Biochemist: The target is succinylglutamate desuccinylase from Gammaproteobacteria: MVTPDELAEELIKVSNGTAPKPLVQDIELLVEMFSCLFELKKVGVRLTSLDVAMCPRFHVDHVPCRLVSTYHGVATEWLAHTDVDRTKLGHGSKGLSDAQSGLYPNPDCVKQLSTGDVALLKGESWLGNTEGGLVHRSPGVPSGQQRLLLTLDFYD

The starting design is a 68-residue minibinder: MEEEYKKLYEIHKKFFKKIKKVKEEKDEELTEEEKEVRKAIEALKNGRGLLLFIKAKSGKLILVSSKQ

A model of the two together, with the target as the first chain:
Amino acid sequence: MVTPDELAEELIKVSNGTAPKPLVQDIELLVEMFSCLFELKKVGVRLTSLDVAMCPRFHVDHVPCRLVSTYHGVATEWLAHTDVDRTKLGHGSKGLSDAQSGLYPNPDCVKQLSTGDVALLKGESWLGNTEGGLVHRSPGVPSGQQRLLLTLDFYD
Amino acid sequence: MEEEYKKLYEIHKKFFKKIKKVKEEKDEELTEEEKEVRKAIEALKNGRGLLLFIKAKSGKLILVSSKQ
Repeated sequence: MVTPDELAEELIKVSNGTAPKPLVQDIELLVEMFSCLFELKKVGVRLTSLDVAMCPRFHVDHVPCRLVSTYHGVATEWLAHTDVDRTKLGHGSKGLSDAQSGLYPNPDCVKQLSTGDVALLKGESWLGNTEGGLVHRSPGVPSGQQRLLLTLDFYD
Repeated sequence: MEEEYKKLYEIHKKFFKKIKKVKEEKDEELTEEEKEVRKAIEALKNGRGLLLFIKAKSGKLILVSSKQ
């Protein structure tokens, strides 16, 4: 958890000094943007390298809003509000897969961001957004590939 | 890889300038594109938007809103 000014030092620590300078610069900019947009004093920052899907089932976030960007590899998959039956999320799936539960009517409904897109995902703890959170999931990561995911959250 | 991060940085930097301008200036000082950014941000904040994103290559803003 960092202020925008502390971020470069934290990223250098977690990467053992190997993070490319332009990557650090872009992350710093996105933290400043997120902070400015929502008038935040502190931003939770995660930079995660993944070789499997972290959260492979479609879900909504239970935070107010989250920024995600995939710097390398496959990006977040999502469903438009009009395509989703929210009663099939979580336990409502009754043990069936996302594709079999009736969560969405056909495979073409599954949309995917592109690598490098910057997305703001509204969650259900935003006031007045109950049952309105964006439905999304982590994509499967192809064998032998890596995904580099940035996640920003509100932090007090 | 480093060249790609630099390109993303420049696109994101231009977009952030639009956000700052939209927060600070009156409607008559904004271009039509900047007004669309203001509208998208307001839609996101007021509970109408589910997803707001910036395309990596074009810098285009896309808002996916709720039915209401």

Where do they meet?

Structural biologist: The binder's first helix runs along the target from Pro20 to Glu39, its second reaches target Leu37 and Trp126, and its first strand pairs with target Val118 through Lys122. All structures and binding effects here are computed, not measured.

Biochemist: Binder Ile41 touches target Leu37, and binder Leu51 touches target Trp78 and Leu134. Would I41L/L51F be a gain or a loss for binding?

Structural biologist: A predicted loss. Leu41 keeps its contact and Phe51 adds target Ala119 and Leu121, but binder Lys45 and Leu50 lose packing, suggesting a disturbed fit nearby.

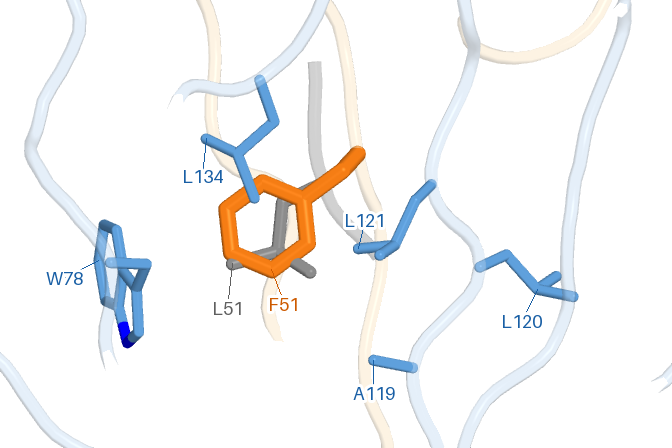
L51F, old side chain gray and new orange, with target Trp78, Ala119, Leu121 and Leu134 in blue. These views use one predicted model apiece and draw its polar contacts as dashes; only those that persist from model to model count as bonds in the text.

Biochemist: Any penalty from I41R/I54V, changing that same Ile41 along with Ile54, whose backbone pairs with target Val118?

Structural biologist: Yes, a predicted penalty. Both contacts survive, and binder Ile19 shifts from target Met33 to Leu37; the cause is unclear.

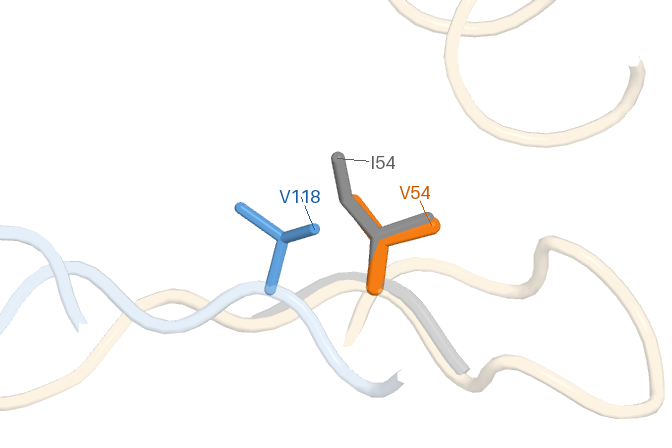
I54V beside target Val118.

Biochemist: Binder Phe16 rests against target Leu29, Glu32, Met33 and Cys36; binder Lys45 touches and hydrogen-bonds to target Leu37 and Trp126. What does F16Q/K45S do?

Structural biologist: It greatly weakens predicted binding, and the binder can't be placed reliably. Losing a ring and a long side chain probably removes important packing, though their effects aren't separable.

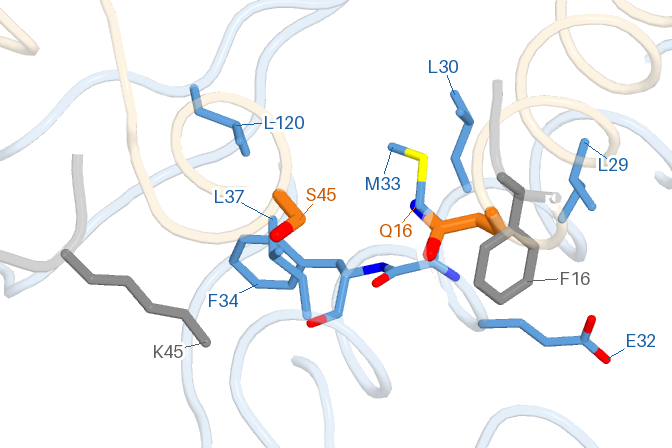
F16Q/K45S laid onto the earlier design's pose, near target Leu29, Glu32, Met33 and Leu37.

Biochemist: Back to Leu51, against target Trp78 and Leu134: is L51Y alone a gain or a loss?

Structural biologist: A computed loss. Tyrosine hydrogen-bonds to the backbone of target Gly132, Gly133 and Leu134 but leaves Trp78, and binder Leu50 loses its backbone bond to target Lys122. The ring may disrupt strand pairing.

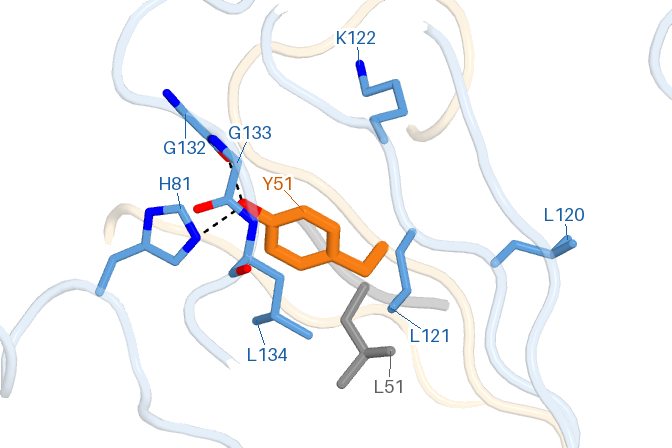
L51Y with target His81, Lys122, Gly132, Gly133 and Leu134.

Biochemist: Binder Leu8 contacts target Tyr71 and Gly116. Any penalty from L8V?

Structural biologist: None predicted, and no bonus either, so leucine stays. Valine only grazes target Asp26 and Gly116, suggesting leucine's packing contributes little.

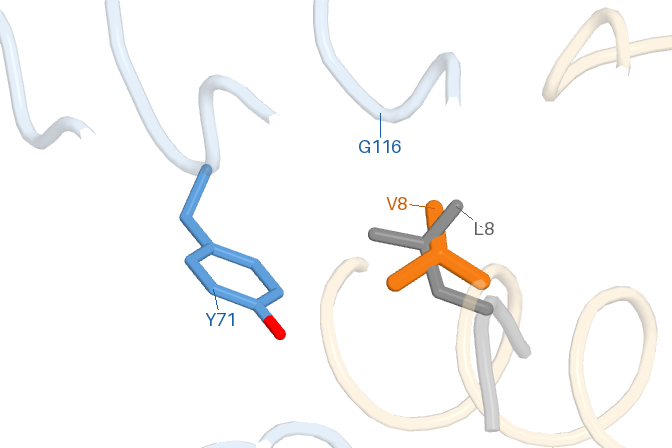
L8V near target Tyr71 and Gly116.

Biochemist: Binder Ile41 meets target Leu37, while binder Leu52 packs and pairs with target Leu120. What does I41A/L52A do?

Structural biologist: It weakens modelled binding. Backbone pairing persists, but both alanines give up packing, and binder Lys45 slips off target Trp126. Less buried hydrophobic surface is the likely cost.

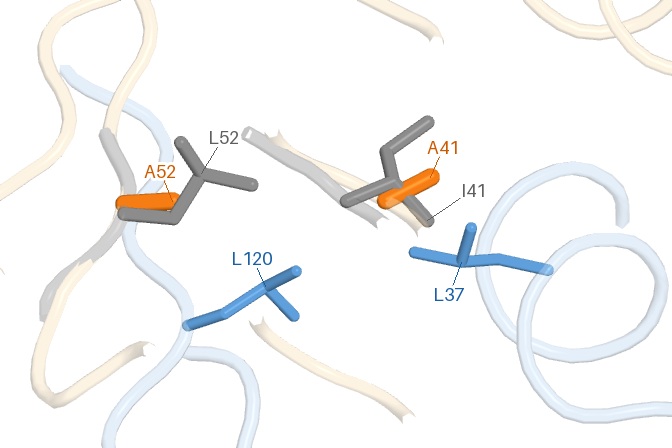
I41A/L52A with target Leu37 and Leu120.

Biochemist: Binder Tyr5 nestles among target Pro20, Pro22, Leu23 and Tyr71; binder Ala43 skims target Lys122. Is Y5V/A43P a gain or a loss?

Structural biologist: A predicted loss. Val5 retains only target Pro22 and Leu23, while Pro43, still peripheral, may strain the binder's second helix. Either could be responsible.

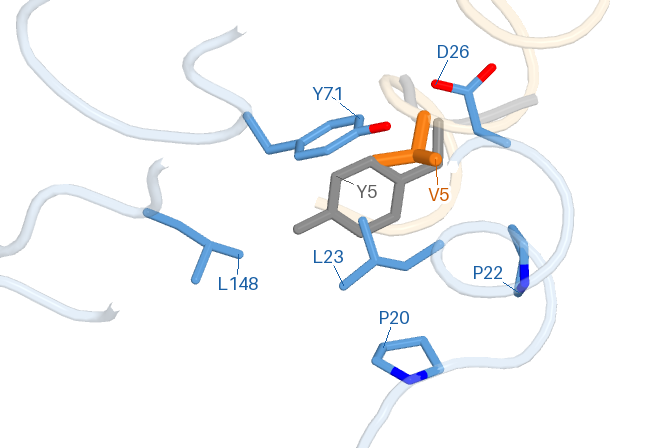
Y5V among target Pro20, Pro22, Leu23 and Tyr71.

Biochemist: Any penalty from A43W alone, at that glancing contact with target Lys122?

Structural biologist: Yes, a computed penalty. Tryptophan hardly engages the target, and the cost looks indirect: binder Lys23 loses its salt bridge to target Glu39, and binder Lys45 its packing against target Trp126.

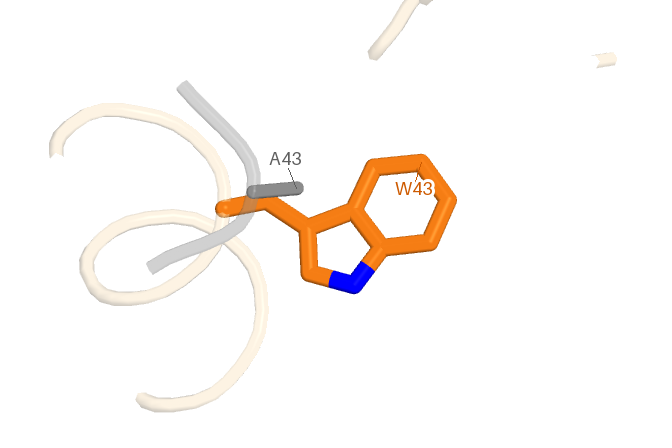
A43W, with no target residue close enough to draw.

Biochemist: Binder Leu50 pairs with target Lys122 and touches His81, Gly132 and Leu134. What does L50N do?

Structural biologist: It strengthens predicted binding, making this the working design. Asparagine preserves the pairing and Leu134 contact, and hydrogen-bonds to target Gly132's backbone. Its amide probably suits that loop's exposed polar groups.

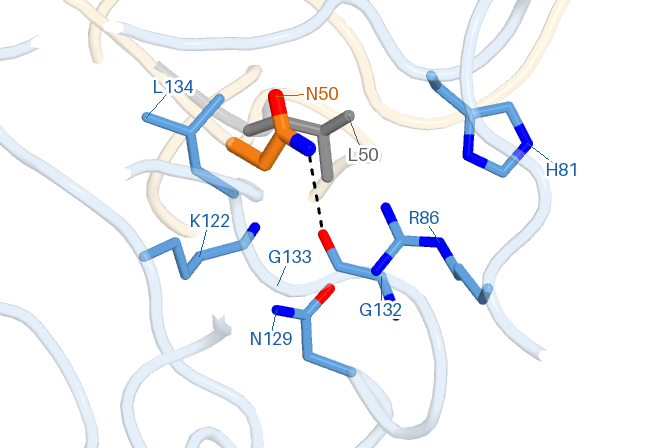
L50N with target His81, Lys122, Gly132 and Leu134.

Biochemist: Tyr5 sits between the target's prolines and Tyr71; binder Phe53 touches target Leu113 and Ala119. Would Y5W/F53Y be a gain or a loss?

Structural biologist: A predicted gain, and both carry forward. Trp5 adds target Leu148 and a hydrogen bond to Tyr71's backbone, while binder Tyr53 keeps the same partners. The larger indole plausibly fills the pocket better, but neither mutation is isolated.

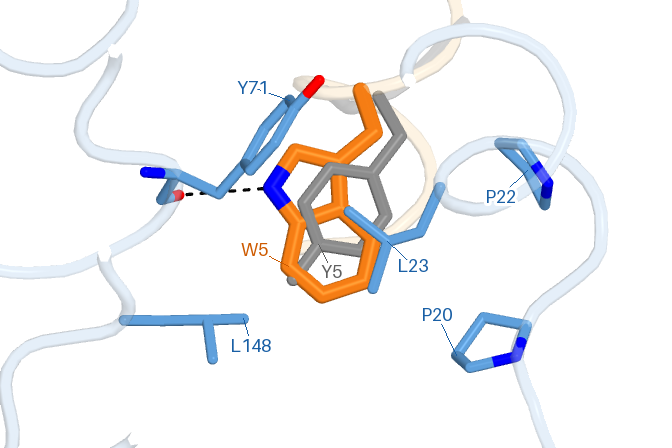
Y5W among target Pro20, Pro22, Leu23, Tyr71 and Leu148.

Biochemist: Binder His12 hydrogen-bonds to target Asp26 and also touches Leu30 and Val118. Any penalty from H12N?

Structural biologist: Neither penalty nor bonus is predicted, so histidine stays. Asparagine packs less but retains the Asp26 bond, perhaps this position's main job.

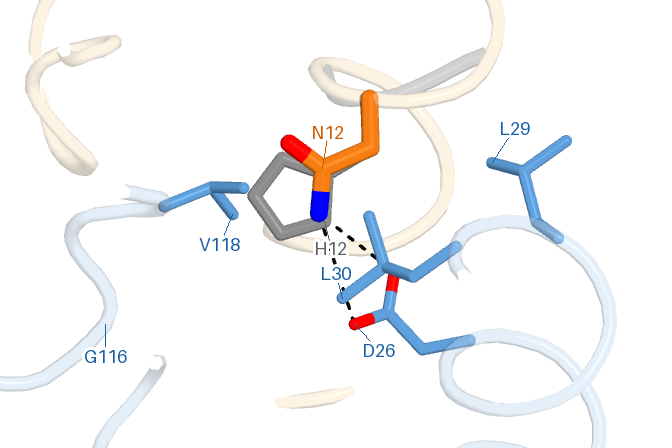
H12N with target Asp26, Leu30 and Val118.

Biochemist: Binder Ala56 touches target Gly116 and bonds through its backbone to Asp117; the binder's terminal Gln68 has no lasting contact. What does A56L/Q68N do?

Structural biologist: It weakens computed binding. Leu56 keeps those contacts, Asn68 brushes target Thr82, and binder Phe15 leaves target Met33. Nothing clearly implicates either mutation.

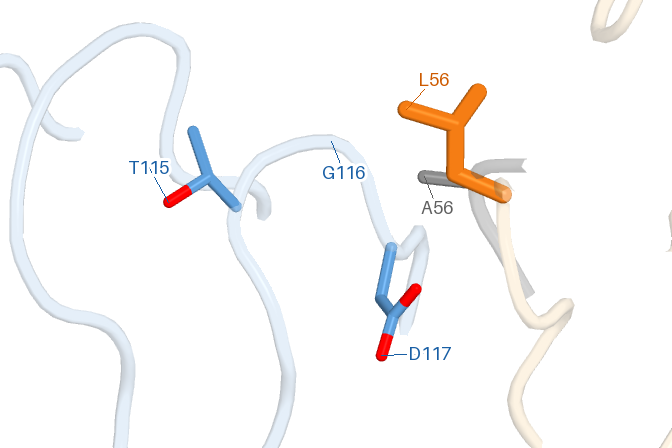
A56L beside target Thr115, Gly116 and Asp117.

Biochemist: In the working design, Leu8 and Ala56 both touch target Gly116. Is L8K/A56L a gain or a loss?

Structural biologist: A predicted loss, although Lys8 gains a salt bridge to target Asp26 and a hydrogen bond to Ser69. Binder His12 loses packing against that aspartate, suggesting competition. Leu56, its contacts unchanged, might also contribute.

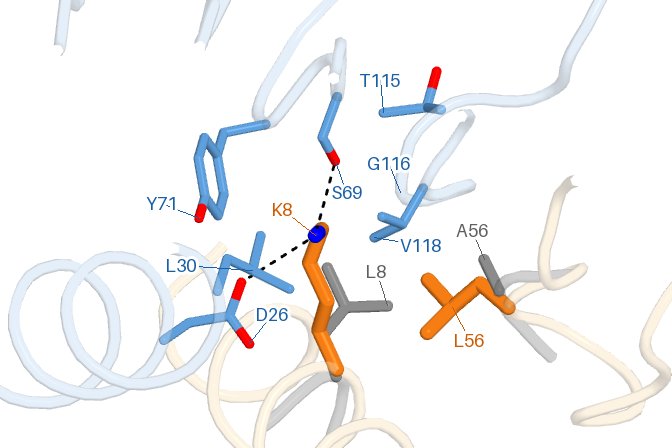
L8K/A56L with target Asp26, Ser69, Tyr71 and Gly116.

Biochemist: Lys14, in the binder's first helix, has no steady target partner. Any penalty from K14R?

Structural biologist: None expected, and no bonus, so lysine stays. Arginine keeps the charge and likewise finds no partner.

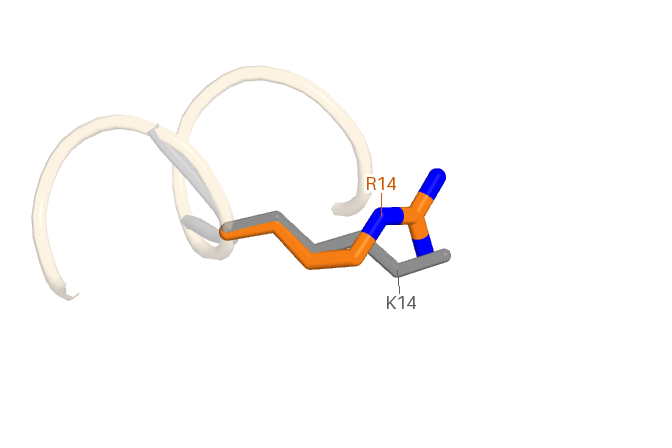
K14R, with no target residue near enough to show.

Biochemist: Leu8 touches target Gly116, and binder Leu51 now contacts target Trp78, Leu121 and Leu134. What does L8D/L51A do?

Structural biologist: It sharply weakens predicted binding. Ala51 loses target Trp78, binder Leu52 stops packing against target Leu120, and binder Asp8 just reaches target Asp26 and Gly116. Lost packing and repulsion between aspartates could both matter.

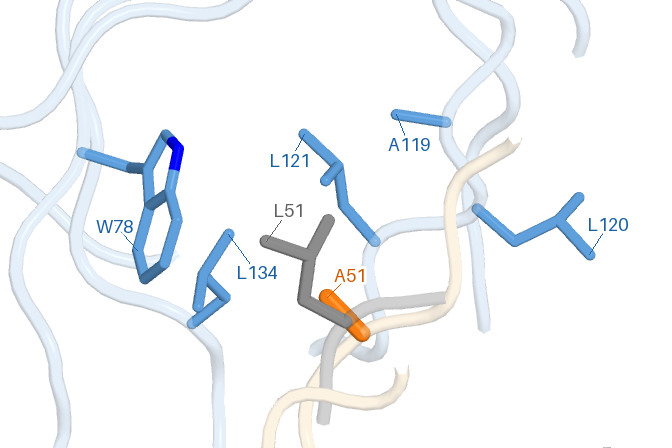
L51A with target Trp78, Leu120, Leu121 and Leu134.

Biochemist: Binder Glu2 touches target Pro20 and Pro22; Gly47, in a binder loop, bonds through its backbone to target Lys122. Would E2D/G47N be a gain or a loss?

Structural biologist: A modelled gain, and both join the working design. Asp2 keeps only target Pro22. Binder Asn47 hydrogen-bonds to target Lys122 and the backbone of Leu127 and Gly128, and touches Asn129. That network may explain the gain, though the mutations aren't separated.

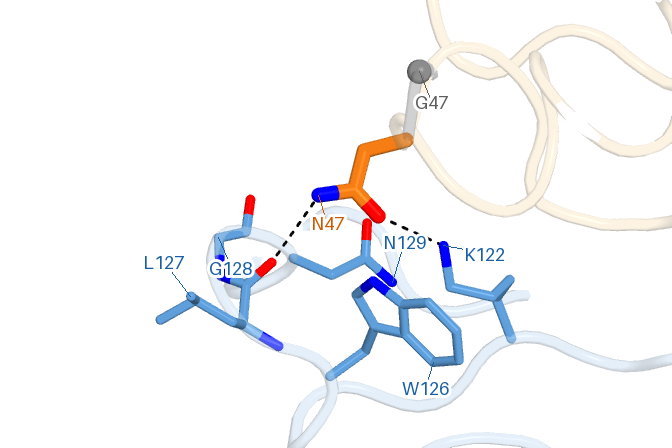
G47N with target Lys122, Leu127, Gly128 and Asn129.

Biochemist: Leu8 now touches target Tyr71 and Gly116; binder Lys45 bonds to target Leu37's backbone and lies against Phe38 and Trp126. Any penalty from L8K/K45F?

Structural biologist: Yes, a predicted penalty. Phe45 packs there but cannot make the Leu37 bond, Lys8 scarcely meets the target, and the binder's N-terminal end sheds contacts. Any of these could contribute.

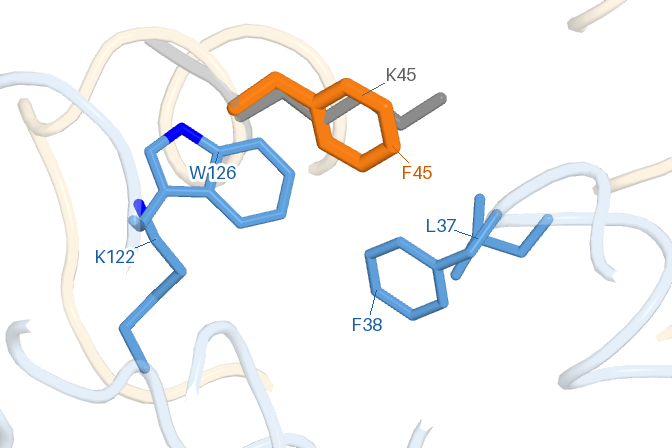
K45F with target Leu37, Phe38 and Trp126.

Biochemist: Which design comes out best?

Structural biologist: E2D/Y5W/G47N/L50N/F53Y, predicted to bind far better than the start, with a confidently modelled interface: MDEEWKKLYEIHKKFFKKIKKVKEEKDEELTEEEKEVRKAIEALKNNRGNLLYIKAKSGKLILVSSKQ

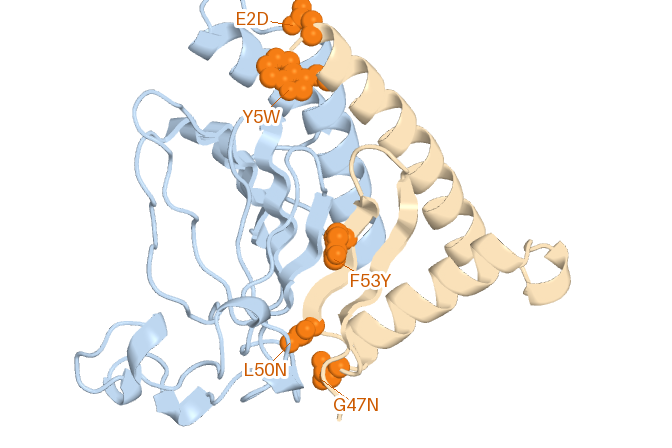
The final complex, target pale blue and binder pale orange, with side chains that differ from the start as orange spheres.

Biochemist: So what does this target want from a binder?

Structural biologist: Along the binder's first helix, the predictions favor large aromatics at 5 and 16, judging from paired mutations, and a hydrogen-bond donor at 12 for target Asp26. In the second, they favor keeping hydrophobic Ile41 and Lys45, which supplies both packing and a hydrogen bond. The binder strand does best with its backbone pairing intact, leucines at 51 and 52, and an aromatic at 53. Asparagines at binder positions 50 and probably 47 suit the backbone of the target's loops.

Binder positions 8 and 14 tolerate conservative swaps. The predictions disfavor tryptophan at 43 and tyrosine at 51 and, less certainly, charge at 8, leucine at 56, and shrinking the hydrophobic anchors. Across these rounds, added contacts tend to help only when the existing pairing and packing largely survive.